Binding the GOLD domain of yeast ERP1

This site on the GOLD domain of Saccharomyces cerevisiae ERP1 poses a mixed chemical problem: acidic loops lie beside strands that carry both hydrophobic and polar side chains. All structures and binding outcomes described here come from computation, and none has been measured.

Target sequence: RKCFHKELSKGTLFQATYKAQIYDDQLQNYRDAGAQDFGVLIDIEETFDDNHLVVHQKGSASGDLTFLASDSGEHKICIQPEAGGWLIKAKTKIDVEFQV

Starting minibinder, 94 residues: SEEDAGLSPAEQKEARRQRRREANEILLELAVRLSRRRIRRMRRSSRVSPAELRAYEAMLRALLRFLRRFRAGGGSEQEAQAMFNQAMFGRPPQ

Computed backbone of the complex, before any changes:
């Protein structure tokens, strides 16, 4: 699970791209995760309002995230691999690039 | 927020709820506008199959149905955000 705290102003259109990767022992390195591997769960909370959950959605292993802030304040954005049986022991990482 | 400073805690929560719904409505309206633009471009393209075009048109109809319900007070904030994401970045359902 990878989380970010971002201060957003009311009316800000927050945009990000994300890419999940899985460690491949043959490559001795990470490779991009595909549909056959796993998806992600994306949460955004308004921390200033008792961590009110404003986004709770599933996404592909890579993709885009867009959110319009309705109030100024700190937001917590978390992206995590969606839990799966065999993936419990897999090495994964999530890269996030902000495009505000 | 400072704009709510004179309100009770209950009134502040309601004001934030309303602003969240307003923000999601703006996103859904944007999705409709961009989806119509995408469909117009697809109609002019020789590289787009009729089946693919019909799938995107069906997605727009589903988006419009949801927006009507959302304006009437139905649907959750999380559903609106998911609908926006599906319309903008997802594949059309078959």
């Amino acid at each position: 699970r990878k989380c970010f705290h971002k201060e957003l102003s009311k009316g800000t259109l927050f945009q990000a791209t994300y890419k999940a990767q899985i460690y491949d022992d043959q490559l001795q390195n990470y490779r991009d995760a595909g549909a056959q591997d796993f998806g992600v769960l994306i949460d955004i909370e308004e921390t200033f309002d008792d961590n009110h959950l404003v986004v709770h959605q599933k996404g592909s292993a890579s993709g885009d995230l867009t959110f319009l802030a309705s109030d100024s304040g700190e937001h917590k954005i978390c992206i995590q691999p969606e839990a799966g049986g065999w993936l419990i022991k897999a090495k994964t990482k999530i890269d996030v690039e902000f495009q505000v | 927020s400072e704009e709510d400073a004179g309100l009770s805690p209950a009134e502040q929560k309601e004001a934030r709820r309303q602003r969240r719904r307003e923000a999601n409505e703006i996103l859904l309206e944007l999705a409709v506008r961009l989806s119509r633009r995408r469909i117009r471009r697809m109609r002019r393209s020789s590289r787009v199959s009729p089946a693919e075009l019909r799938a995107y048109e069906a997605m727009l109809r589903a988006l419009l149905r949801f927006l009507r319900r959302f304006r009437a007070g139905g649907g959750s904030e999380q559903e609106a955000q998911a609908m926006f994401n599906q319309a903008m970045f997802g594949r059309p359902p078959q």

The binder's first helix faces the acidic loops and target Leu68, while its third helix lies against the strands. Substitutions are always made in the best binder so far, called the working design.

Lys13Ile+Asn85Thr leaves predicted affinity about level. Binder position 13 loses its salt bridges to target Asp49 and Asp50, while position 85 trades packing against target Gln57 for a hydrogen bond to it. The bridges may be dispensable, or the changes may cancel. Neither is kept.

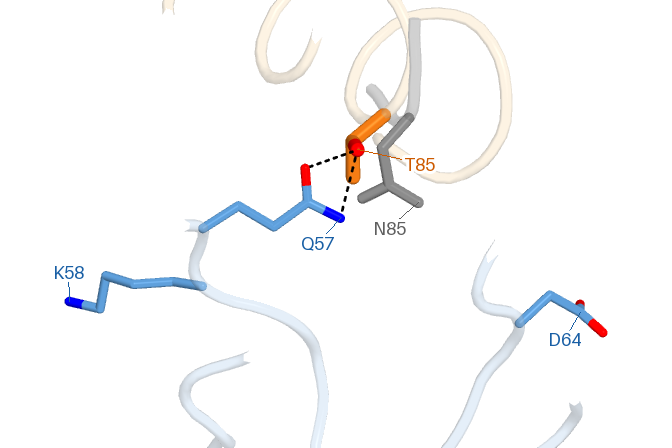
Asn85Thr near target Gln57, Lys58 and Asp64, with the old side chain gray, the new one orange and target residues blue. Each close-up shows one of several predicted models, with close polar atoms joined by dashes; only those that persist from model to model count as bonds in the text.

Leu27Val+Phe89Thr is modelled as roughly equivalent to the working design and is set aside. The smaller valine still reaches target Leu68. Thr89 gives up the ring's contact with target Asp64, perhaps offset by new packing elsewhere against target Phe48, His56 and Phe67.

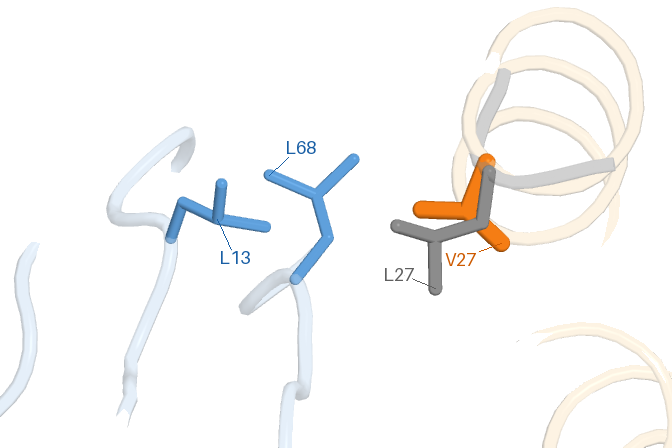
Leu27Val near target Leu13 and Leu68.

One would expect Arg19Lys+Phe89His to bind more weakly, so it is dropped. Lysine keeps the salt bridge to target Asp71 but lacks arginine's packing there. Histidine stays against target Asp64 and adds a hydrogen bond to target Thr66. Losing arginine's broad guanidinium group may matter, although neither substitution is tested alone.

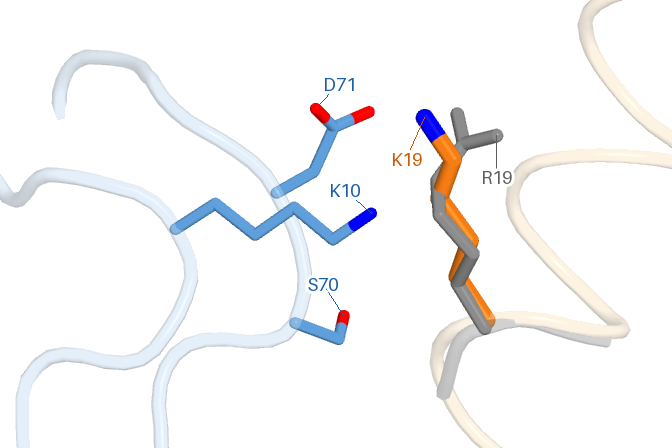
Arg19Lys near target Lys10, Ser70 and Asp71.

Ala23Tyr+Glu77Phe lowers predicted affinity and is discarded. Tyr23 extends alanine's contacts with target Leu68 and Ser70 to Lys10 and Ala69, but binder Ile26 and Leu27 lose touch with target Leu68, suggesting crowding. In the third helix, Phe77 cannot make glutamate's hydrogen bond to target His52 and only grazes the surface.

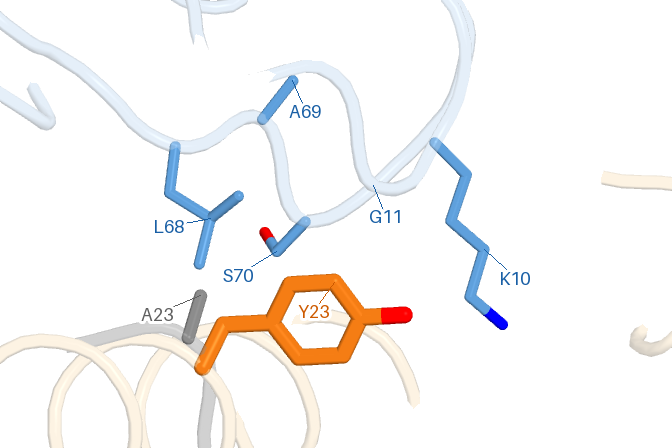
Ala23Tyr near target Lys10, Leu68, Ala69 and Ser70.

Arg16Asn+Arg20Thr+Ala23Asn is modelled as a severely compromised binder and is rejected. Previously, Arg16 paired with target Asp49, Arg20 with target Glu46 and Asp49, and Ala23 rested against target Leu68 and Ser70. The variant cannot be placed reliably, so its contacts are unknown. Removing positive charge opposite an acidic patch is a plausible cause.

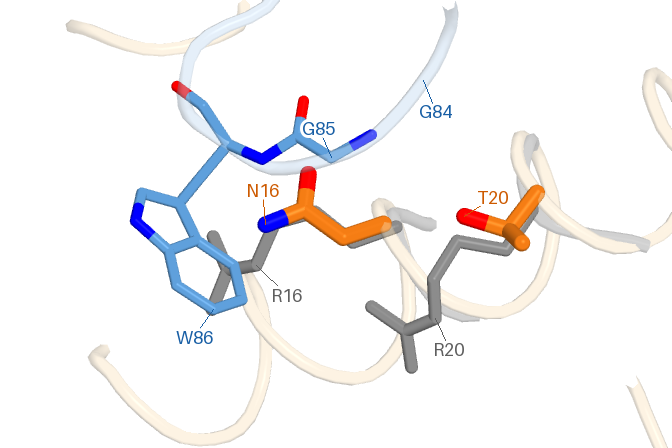
Arg16Asn+Arg20Thr, with the old binder overlaid on the new pose, near target Gly84, Gly85 and Trp86.

One would expect Lys13Arg+Val48Phe to bind about as tightly as the working design, which stays. Despite its charge, Arg13 does not maintain lysine's bridges to target Asp49 and Asp50, again suggesting they contribute little. Binder loop position 48 has no stable target contact before or after.

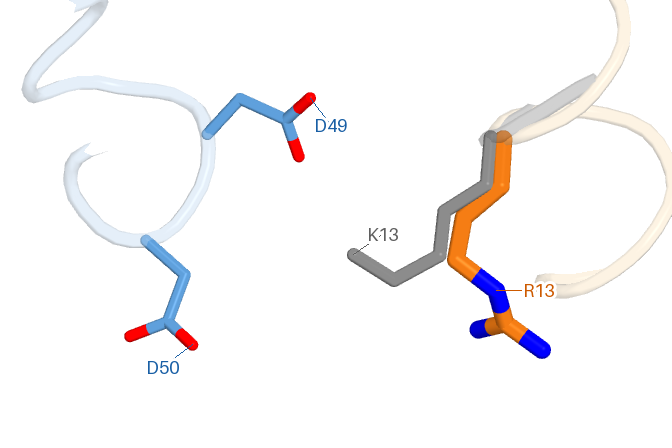
Lys13Arg near target Asp49 and Asp50.

With Gln78Phe+Gln81Thr, predicted affinity is essentially flat. Phe78 exchanges a hydrogen bond to the target Leu53 backbone for packing along Leu53 through His56. Thr81 loses glutamine's bond to the target Thr66 backbone and only brushes target Val55 and Gln57. Gain and loss may balance, and neither substitution is retained.

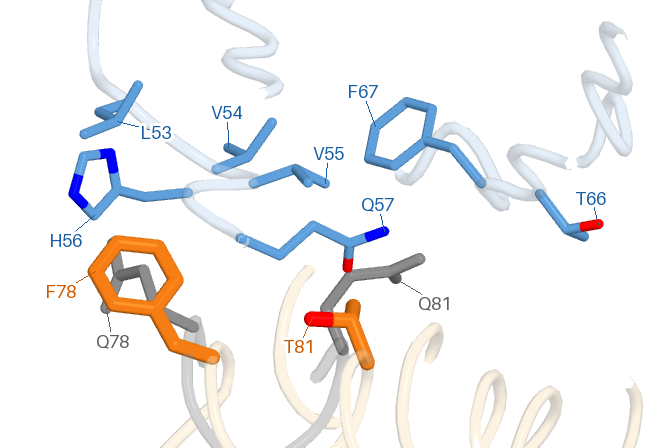
Gln78Phe+Gln81Thr near target Leu53 through Gln57, Thr66 and Phe67.

Gln81Tyr+Phe84Thr+Phe89Leu behaves in prediction much like the working design and is not adopted. Tyr81 covers target Val54 and Phe67 as well as Val55, and moves the backbone hydrogen bond from target Thr66 to Leu68. Leu89 still meets target Asp64, but Thr84 loses the ring's packing against target Thr66, possibly cancelling a gain.

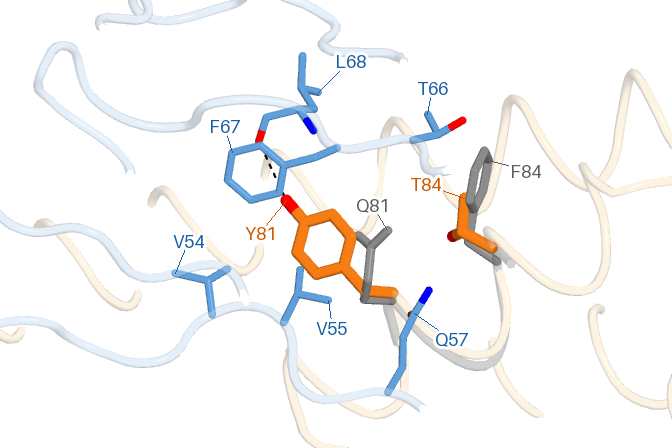
Gln81Tyr+Phe84Thr near target Val54, Val55 and Thr66 through Leu68.

Ala23Thr+Ala72Arg would be expected to bind about as tightly, so the starting sequence remains the working design. Threonine touches target Leu68 and Ser70 as alanine did, while binder Ile26 loses its contact with that leucine. Position 72, in the second helix, makes no lasting target contact either way.

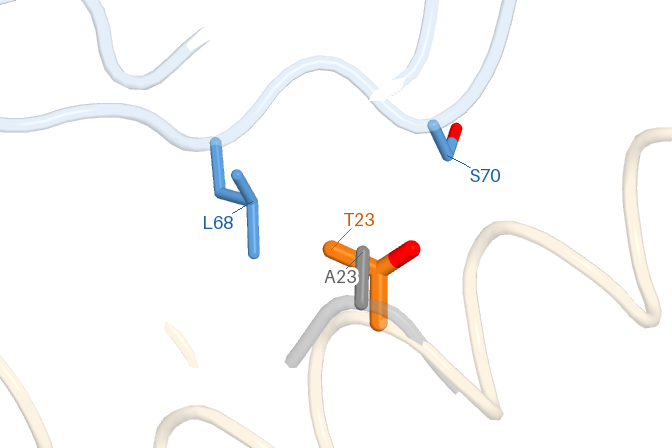
Ala23Thr near target Leu68 and Ser70.

Arg19Asn+Asn85Glu sends predicted affinity sharply down and is rejected. Asn19 replaces the salt bridge to target Asp71 with a hydrogen bond, and bridges from binder Glu3 to target Lys10 and binder Arg20 to target Asp49 disappear. Glu85 still lies against target Gln57. Both substitutions make the binder less positive, which probably suits this acidic site poorly.

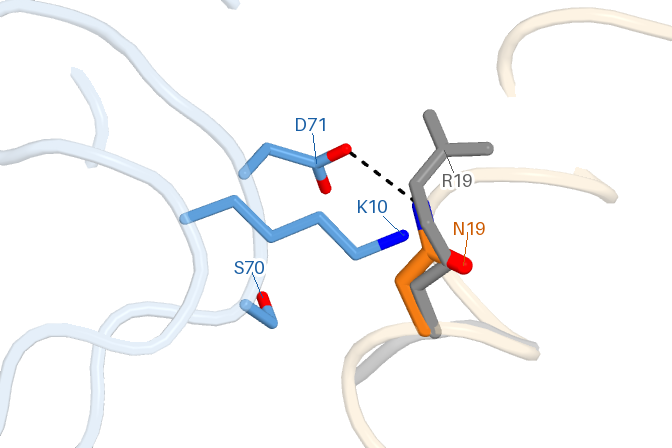
Arg19Asn near target Lys10, Ser70 and Asp71.

Ala87Ser+Phe89Tyr is modelled as an improved binder and becomes the working design. Tyrosine preserves the ring's packing against target Asp64 and adds a hydrogen bond to target Thr66. Position 87 has no persistent target contact, making Tyr89 the likelier contributor, though it is not isolated. His89 also bonded to that threonine, in a design that fared worse but altered Arg19 too.

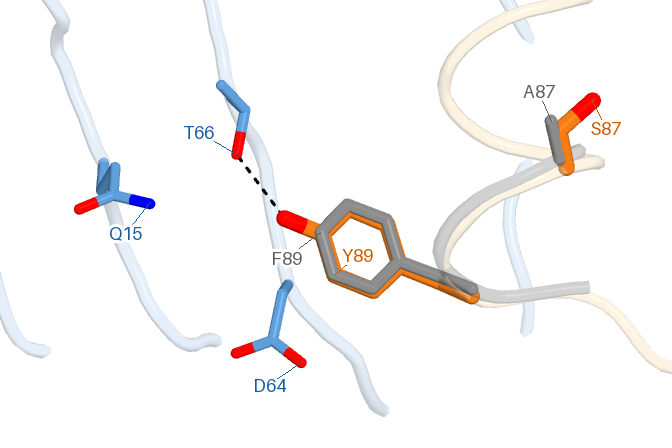
Ala87Ser+Phe89Tyr with target Gln15, Asp64 and Thr66.

One would expect Ala23Thr+Ala72Arg+Asn85Gln to bind more tightly, and all three are carried forward. Thr23 and Arg72 behave as before. Glutamine, one methylene longer than asparagine, still rests against target Gln57 but shifts its hydrogen bond from that residue to the target Asp64 backbone. The other two substitutions were neutral together, albeit on an earlier background, so Gln85 probably supplies the gain.

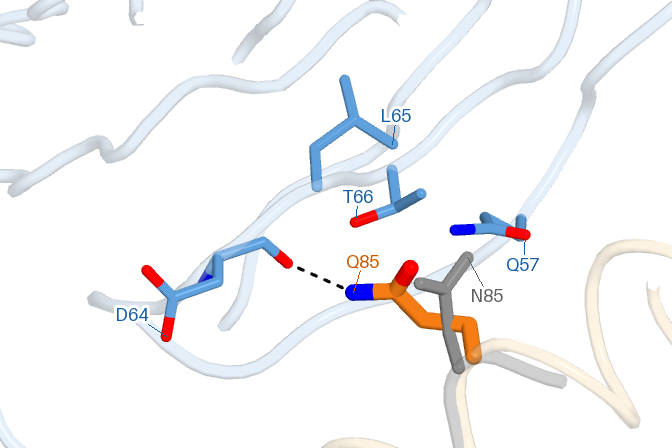
Asn85Gln near target Gln57, Asp64, Leu65 and Thr66.

Phe84Tyr+Gln85Asn+Tyr89Phe reduces predicted affinity and is not kept. Tyr84 sits against target Thr66 just as phenylalanine did. The reversions remove hydrogen bonds to the target Asp64 backbone and Thr66, and regaining the bond to target Gln57 apparently fails to compensate.

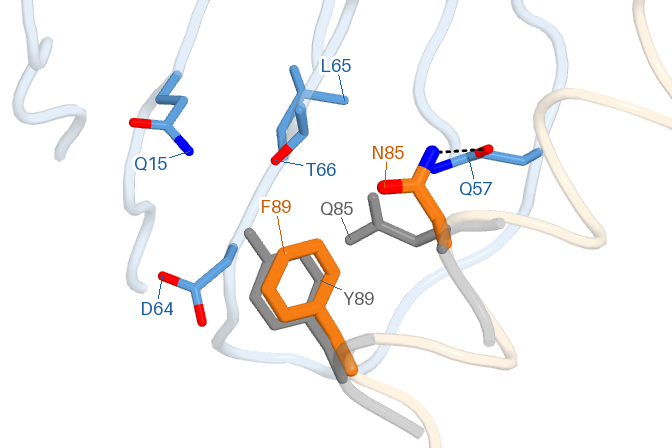
Gln85Asn+Tyr89Phe near target Gln57, Asp64 and Thr66.

Thr23Asp+Gln81Tyr behaves as a stronger binder in prediction and becomes the working design. Asp23 keeps its packing against target Leu68 and Ser70 and gains a hydrogen bond to the serine. Tyr81 again spreads over target Val54, Val55 and Phe67, bonding to the backbone of target Leu68 instead of Thr66. This time binder Phe84 is present, which may let a benefit show, but either substitution could be responsible.

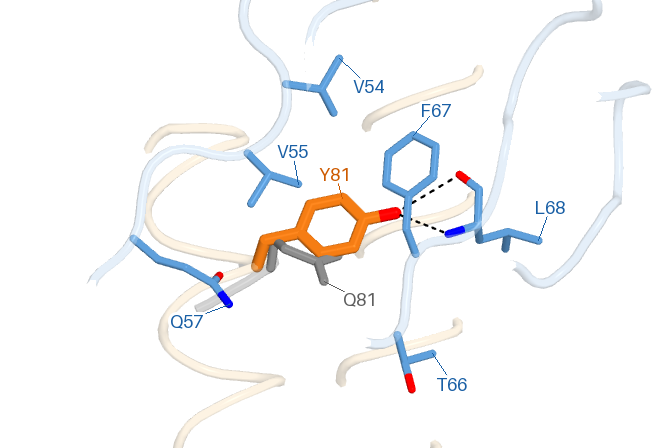
Gln81Tyr near target Val54, Val55 and Thr66 through Leu68.

One would expect Arg20Ser+Ala82Lys to bind far more weakly, and it is discarded. Arg20 had bridged target Glu46 and Asp49, hydrogen-bonded to target His52 and packed against it and Val54. Ala82 only skimmed target Gln57. No trustworthy arrangement emerges for the variant. Losing Arg20 is the likelier cause, although the bulky Lys82 may contribute.

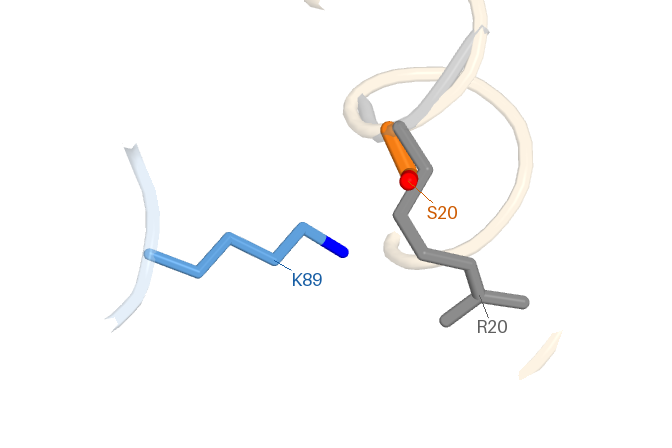
Arg20Ser, with the old binder overlaid on the new pose, near target Lys89.

The best design overall is Ala23Asp+Ala72Arg+Gln81Tyr+Asn85Gln+Ala87Ser+Phe89Tyr. It is predicted to bind far better than the starting sequence, with a confidently modelled interface.

Final sequence: SEEDAGLSPAEQKEARRQRRREDNEILLELAVRLSRRRIRRMRRSSRVSPAELRAYEAMLRALLRFLRRFRRGGGSEQEAYAMFQQSMYGRPPQ

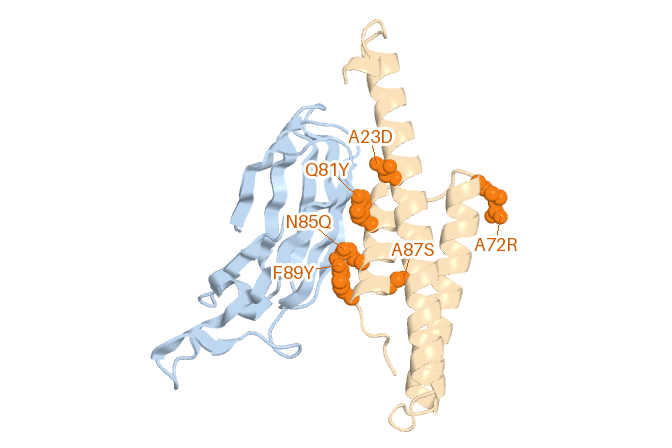
The final complex, with the target pale blue, the binder pale orange and side chains that differ from the start as orange spheres.

The predictions favor arginines at binder positions 16, 19 and 20, facing target Glu46, Asp49 and Asp71. Every design replacing one fares worse, though always alongside other substitutions, and the evidence is thinnest for Arg16. Lys13 appears more tolerant. Position 23 suits a compact side chain, perhaps one that bonds to target Ser70, with a hydrophobic residue at 27 against target Leu68.

Along the strands, the predictions favor packing combined with hydrogen bonds: binder Tyr81 over the hydrophobic patch, Phe84 against target Thr66, Gln85 reaching the target Asp64 backbone, and Tyr89 bonding to target Thr66. They argue against removing the first helix's interface arginines and, more tentatively, against a bulky ring at binder position 23, an acid at 85, or giving up the hydrogen bond from binder Glu77 to target His52.